The target was a jacalin-like lectin domain protein from unclassified Methanothrix, possibly a single domain of it.

Target sequence: MARRLLRALMALIFLLQLTGSGLGDSAQTYRLGPSGGFGGSHFMDDPIPAGAHISKVVIHAGDYIDSIQLVYETADHAQIPLNRHGGTGGGVYEFVLGEGESIREIRGRCGDVVDSIQIATASTTSPAYGGPGGSREFVYQIPPGLELVGLWGQSGELLDALGIVLRPK

Starting minibinder sequence: DEEVKNEALEFALNVQHYAIQNEGKEIDEEILEKFIAKAKEIKRKLEKLEDENREAYLEAIEDIQEFLEEQLEKARQ

Structure prediction before any mutation:
Amino acid sequence: MARRLLRALMALIFLLQLTGSGLGDSAQTYRLGPSGGFGGSHFMDDPIPAGAHISKVVIHAGDYIDSIQLVYETADHAQIPLNRHGGTGGGVYEFVLGEGESIREIRGRCGDVVDSIQIATASTTSPAYGGPGGSREFVYQIPPGLELVGLWGQSGELLDALGIVLRPK
Amino acid sequence: DEEVKNEALEFALNVQHYAIQNEGKEIDEEILEKFIAKAKEIKRKLEKLEDENREAYLEAIEDIQEFLEEQLEKARQ
Repeated sequence: MARRLLRALMALIFLLQLTGSGLGDSAQTYRLGPSGGFGGSHFMDDPIPAGAHISKVVIHAGDYIDSIQLVYETADHAQIPLNRHGGTGGGVYEFVLGEGESIREIRGRCGDVVDSIQIATASTTSPAYGGPGGSREFVYQIPPGLELVGLWGQSGELLDALGIVLRPK
Repeated sequence: DEEVKNEALEFALNVQHYAIQNEGKEIDEEILEKFIAKAKEIKRKLEKLEDENREAYLEAIEDIQEFLEEQLEKARQ
């Protein structure tokens, strides 16, 4: 089913890369989502710089997702946190990416807020962070020609809604 | 020219995401009709593209449109 769509998407990514102008910090970004409710305030990460990569995800969670934060690593191996989206309640969890690993999927459950998040790479799947609630599922799959460069959504004391920001590699 | 190429990629990404989100579920006819209309709009813009790969862009969007039309036929049965 979705394989025909993925093939067409991959063709378009390839064709766009042939223009030679889709690389670097000025490349067009694409957003998916957000998933969740309308509470809190709008947030959107600035895309990480070219040559950087996401090295860690920090999550505060209890019965819900309290907050999510991306950390990126520069070419010089500095660890640079992006903004924390949400509050500091719950327990603290870290999903650390290994060498050459990239996030391929973010999924979970939501309703008026984001109830749970689970993160996967090609080789590793995190525990599901958060609680069992939420009437809706969300699944963000990141195709091989695109990379995660930021998050967007709504947040306050909790993570109210979560989306992703993608850029061609 | 770059704007329609980005629009095509964004459209394909959105359709792919929708399909993943709704795998195994009945697909809303109204949403399918809106996606099909968007595919046609993008194809009209691509027809004007002055790029050696114009036909390849058109073919990709046509494949997506055909998939969507197949889903719409299933939903109406």

The structures and binding effects described here, however plausible, were computed rather than measured.

## Mutant 1

The binder substitutions were L to M at position 9, H to V at 17 and F to M at 67. L9 had packed against target I13 and Y30, and F67 against target M1, R4 and L5. H17 had contacted target L32 and Y140 and hydrogen-bonded to the V139 backbone.

The combination was predicted to be severely damaging. Although M9 reached more of the target's helix, V17 could not form the hydrogen bond and M67 lost target M1. Any of these changes might have contributed.

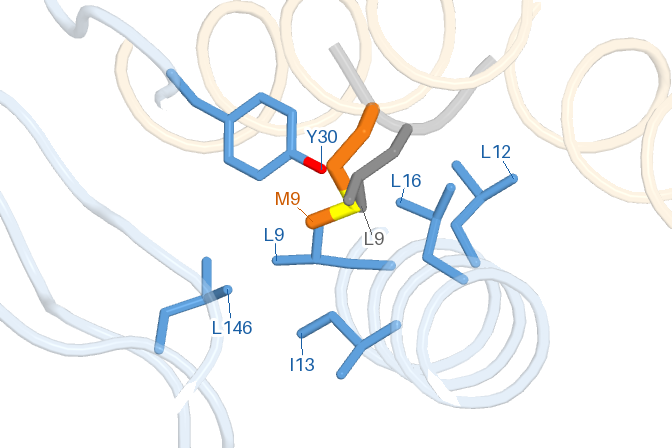
L to M at binder position 9 near target L9, L12, I13, L16 and Y30, with the old side chain gray, the new one orange and target residues blue. Dashes in these pictures mark polar contacts in a single prediction; only those that persist from model to model count as bonds in the text.

## Mutant 2

This mutant changed A to M at position 8, L to Q at 9 and V to I at 15. A8 had grazed target L12, L9 had contacted target I13 and Y30, and V15 had rested on target L5.

The predicted effect was strongly negative. No reliable binding arrangement emerged, so new contacts could not be assigned. Polar glutamine may have suited the hydrophobic surroundings of position 9 poorly.

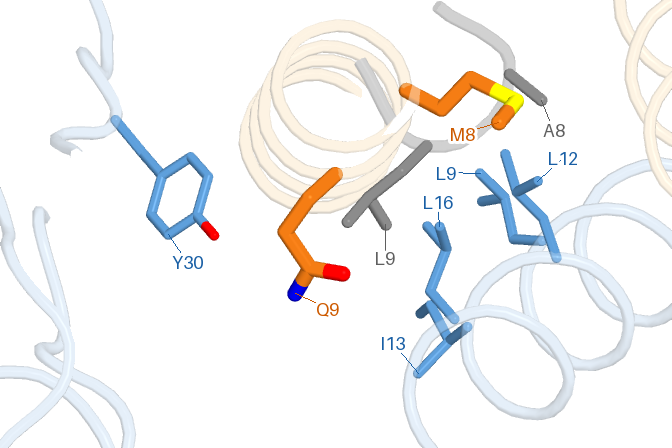
L to Q at binder position 9 and A to M at 8, near target L9, L12, I13, L16 and Y30.

## Mutant 3

L to F at position 9 accompanied A to G at 56 and E to M at 70. The original residues had met target I13 and Y30, contacted target L15, and formed a salt bridge with target R4, respectively.

These substitutions were computed to be highly unfavorable. F9 added contacts, including target L146, but binder A12, L13 and Q16 each lost packing, suggesting that the ring disturbed the fit. G56 also drew away from L15, and M70 made no steady contact.

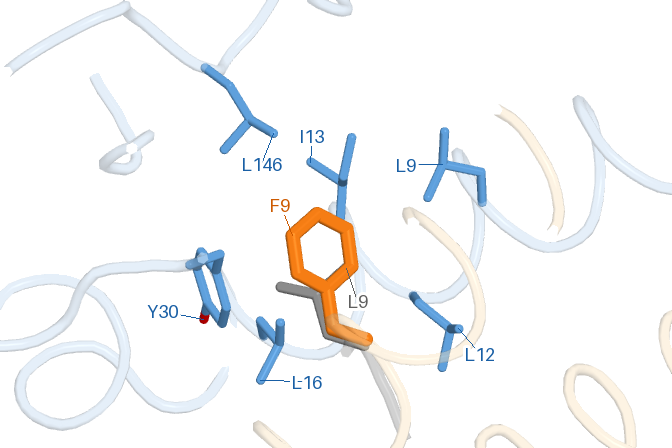
L to F at binder position 9, among target L9, L12, I13, L16, Y30 and L146.

## Mutant 4

The substitutions were N to D at positions 6 and 14, and Y to I at 57. N6 had contacted target Q28 and hydrogen-bonded to Y30, while N14 had brushed target R31 and L32. Y57 had covered target L12 and L15, hydrogen-bonding to the latter's backbone.

The mutant was computed to be unfavorable. D6 kept its partners, and I57 still touched both leucines but lost the hydrogen bond. The missing aromatic surface or the added negative charge may have been responsible.

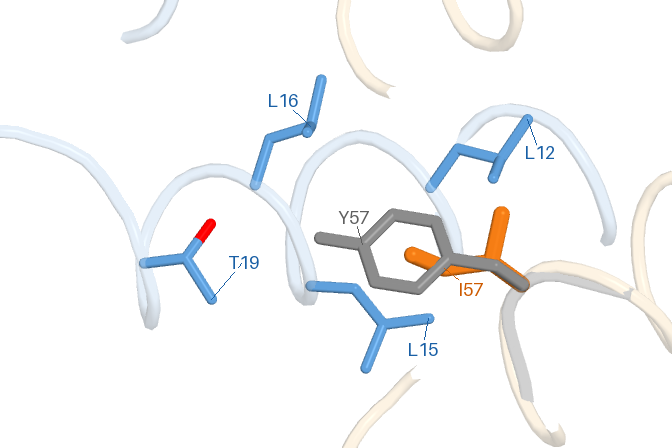
Y to I at binder position 57, beside target L12, L15, L16 and T19.

## Mutant 5

This mutant combined N to H at position 6, E to Q at 10 and F to V at 67. N6 had engaged target Q28 and Y30, E10 had rested on that same tyrosine, and F67 had contacted target M1, R4 and L5.

The set was predicted to be advantageous and became the running best. H6 kept the hydrogen bond to Y30 and added packing against it, Q10 hydrogen-bonded to the target R31 backbone, and V67 retained the partners of phenylalanine. A closer fit along the target's strand was a plausible explanation, though no substitution was tested alone.

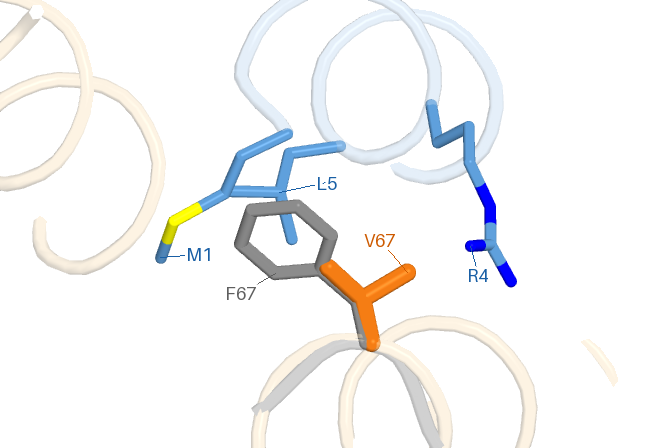
F to V at binder position 67, beside target M1, R4 and L5.

## Mutant 6

The changes were Q to V at position 10, Q to W at 16 and I to Y at 64. Q10 had engaged target Y30 and the R31 backbone, and I64 target L5 and A8. Q16 had packed against target L5, L6 and L9, hydrogen-bonding to the A2 and L6 backbones.

They were predicted to be tolerated, without displacing the running best. W16 extended to target Q141 and P143, and Y64 kept its partners. Lost hydrogen bonds to R31 and L6 may have offset the added packing.

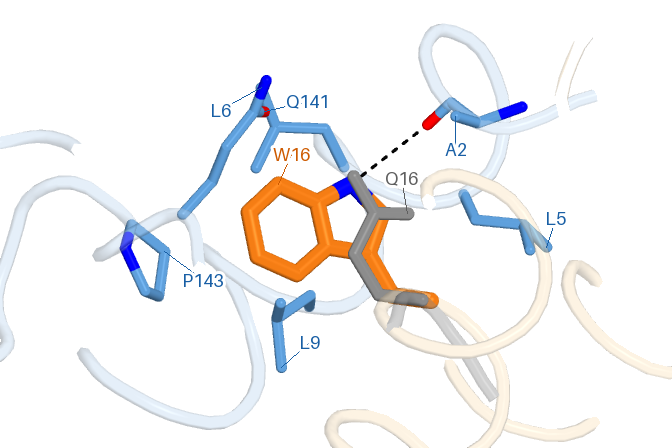
Q to W at binder position 16, among target A2, L5, L6, L9, Q141 and P143.

## Mutant 7

Q to K at position 10 was joined by I to F at 64 and E to T at 70. Q10 had hydrogen-bonded to the target R31 backbone, I64 had contacted target L5 and A8, and E70 had paired with target R4.

A large negative effect was predicted. The hydrogen bond and salt bridge disappeared, F64 exchanged target A8 for L9, and binder A12 and L13 shifted toward target I13. Since tyrosine had been accommodated at 64, ring size alone seemed insufficient to explain this. A positive charge near R31 may have contributed.

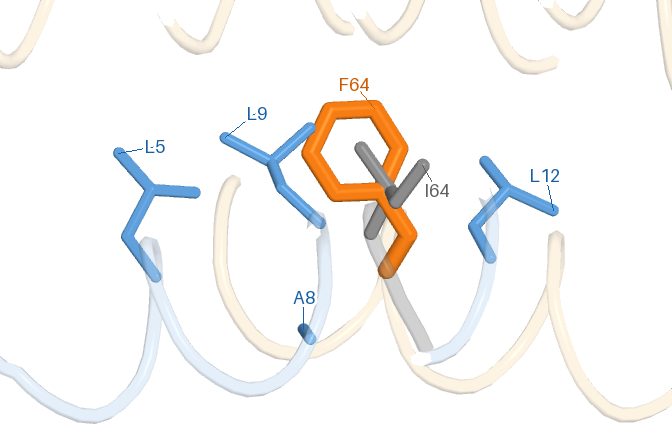
I to F at binder position 64 near target L5, A8, L9 and L12, with the old binder overlaid on the new pose.

## Mutant 8

The substitutions were Q to H at position 16, I to L at 27 and Y to W at 57. Q16 had packed and hydrogen-bonded along the start of the target's helix, I27 in a binder loop had touched target M1, and Y57 had covered target L12 and L15.

The predicted effect was positive, and this mutant became the running best. H16 contacted target L5, L6 and L9 without hydrogen bonds, L27 kept M1, and W57 additionally reached target L16. Broader coverage of these leucines probably helped, although credit could not be apportioned.

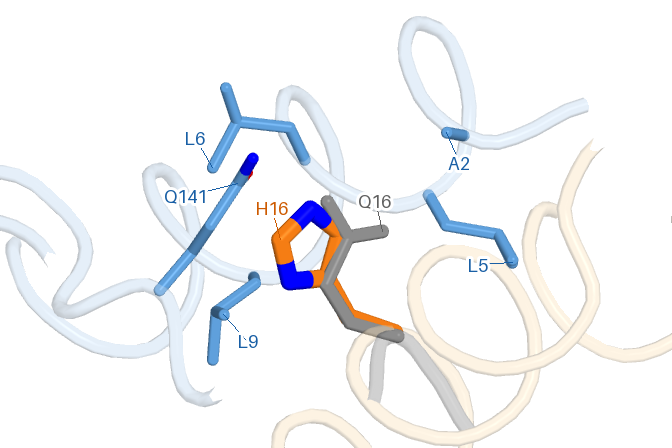
Q to H at binder position 16, near target A2, L5, L6, L9 and Q141.

## Mutant 9

This mutant carried A to L at position 56, E to Q at 70 and Q to M at 71. Their predecessors had contacted target L15, R4 and M1, respectively.

The predicted effect was about neutral, leaving the running best unchanged. L56 and M71 kept their partners, while Q70 only grazed the target. Binder E66 took over the salt bridge to R4, perhaps compensating.

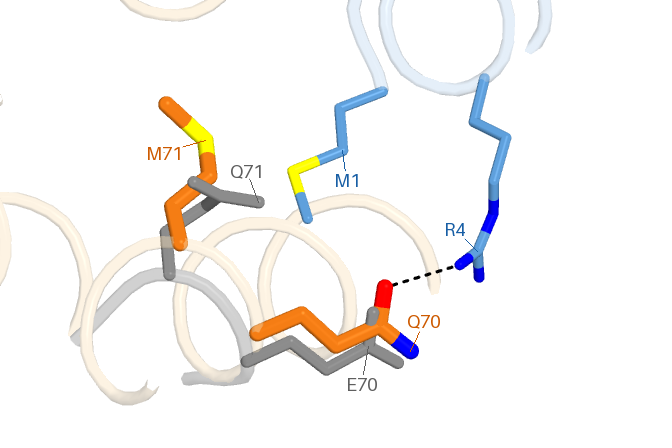
Q to M at binder position 71 and E to Q at 70, beside target M1 and R4.

## Mutant 10

The changes were W to V at position 57, I to L at 64 and V to I at 67. W57 had spanned target L12, L15 and L16, I64 had met target L5 and A8, and V67 target M1, R4 and L5.

Together they were predicted to be damaging. L64 kept its partners, but V57 lost L16, I67 lost M1, and binder H6 no longer hydrogen-bonded to target Y30. As in mutant 4, an aliphatic residue at 57 may have covered too little surface.

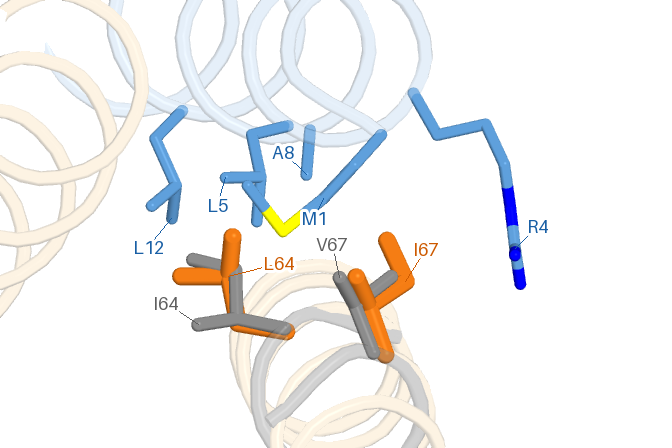
V to I at binder position 67 and I to L at 64, near target M1, R4, L5, A8 and L12.

## Mutant 11

E to K at position 2 came with A to M at 12 and N to I at 14. A12 had packed against target L9, whereas E2 had only skimmed target T19, and N14 target R31 and L32.

The result was computed to be unfavorable. K2 formed a salt bridge with target D25 and M12 reached target L12, but binder L9 lost that leucine and H6 lost its hydrogen bond to target Y30. Methionine may have crowded its neighbors.

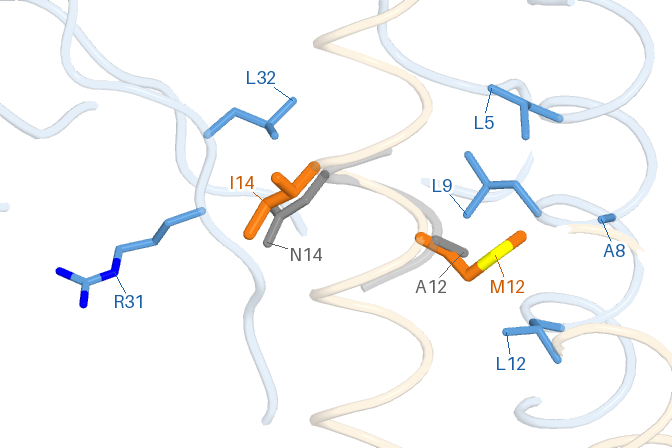
A to M at binder position 12 and N to I at 14, near target L5, L9, L12, R31 and L32.

## Mutant 12

The substitutions were Q to R at position 10, W to D at 57 and Q to H at 71. Q10 had engaged target Y30 and the R31 backbone, W57 target L12, L15 and L16, and Q71 target M1.

The prediction was for a negative effect. H71 kept M1, but R10 lost the backbone hydrogen bond and D57 retained only L12. A short, charged side chain was probably a poor cover for the leucine patch.

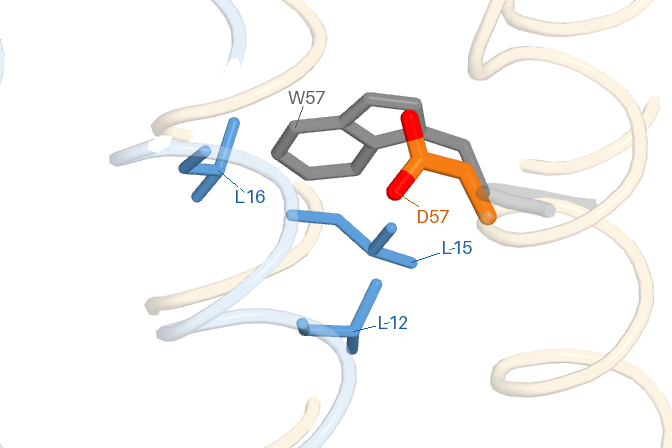
W to D at binder position 57, facing target L12, L15 and L16.

## Mutant 13

This mutant changed A to G at position 12, D to S at 51 and E to K at 70. A12 had contacted target L9, D51 had brushed target T19, and E70 had paired with target R4.

All this was predicted to be tolerated, and the running best was retained. G12 made only faint contact, S51 made no steady contact, and K70 placed a like charge near R4. The salt bridge therefore appeared dispensable.

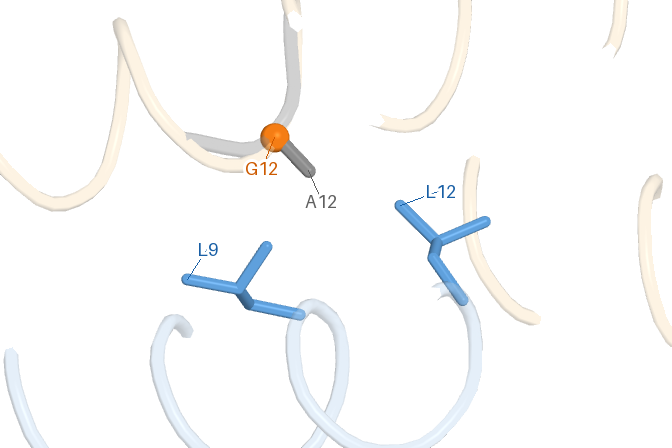
A to G at binder position 12, beside target L9 and L12.

## Mutant 14

The changes were A to P at position 8, L to K at 9 and D to N at 51. L9 had packed against target L12, I13 and Y30, while A8 and D51 had lightly touched target L12 and T19, respectively.

Severe damage was predicted. The binder shifted, with K9 leaving L12 and I13 for target L15 and L16 and hydrogen-bonding to T19. Lysine likely avoided burying its charge, and proline may have distorted the binder's first helix.

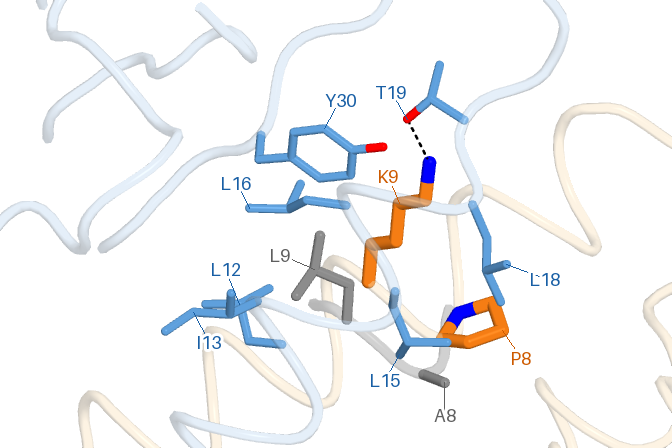
L to K at binder position 9 and A to P at 8, near target L12, I13, L15, L16, T19 and Y30.

## Mutant 15

L to K at position 13 was combined with A to L at 56 and E to D at 70. L13 had nestled among target L9, L32, P143, L146 and L166. A56 had contacted target L15, and E70 target R4.

The mutant was computed to be strongly unfavorable, and no dependable complex was obtained. Because L56 and loss of the E70 salt bridge had been tolerated earlier, a charge in the hydrophobic pocket at position 13 was the likeliest cause.

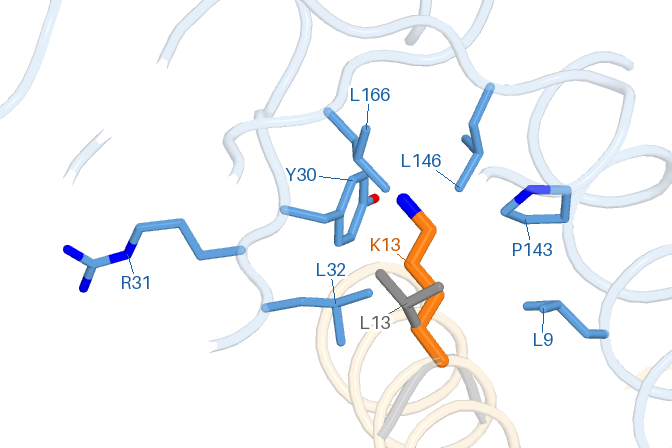
L to K at binder position 13 near target L9, L32, P143, L146 and L166, with the mutant overlaid on the earlier design's pose.

## Final design and target preferences

Mutant 8 was the overall best, carrying H6, Q10 and V67 from mutant 5 together with H16, L27 and W57. It was predicted to be far more favorable than the starting design, with a confidently modelled interface.

Final sequence: DEEVKHEALQFALNVHHYAIQNEGKELDEEILEKFIAKAKEIKRKLEKLEDENREAWLEAIEDIQEVLEEQLEKARQ

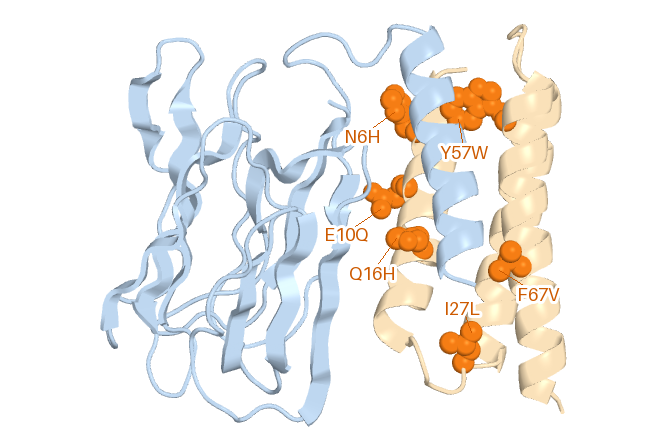
The final complex, with the target pale blue, the binder pale orange and side chains differing from the start as orange spheres.

The predictions favored a binder that covered the hydrophobic face of the target's N-terminal helix while engaging the adjacent strands. Leucines at binder positions 9 and 13 appeared central, as every mutant replacing either fared much worse. A large aromatic residue was favored at 57, over target L12, L15 and L16, and a small residue at 12. Compact V67, alongside I64, suited the region around target L5, and position 16 accepted glutamine, histidine or tryptophan.

Along the strands, the favored design used H6 to hydrogen-bond with target Y30, and Q10, H17 and Q21 to bond with exposed backbone, although valine was tolerated at 10 in one combination. Charge at 70 seemed to matter little. The predictions argued against polar or charged residues at 9 and 13, positive charge at 10, smaller nonaromatic residues at 57 and proline at 8, with the caveat that each was tested only alongside other substitutions.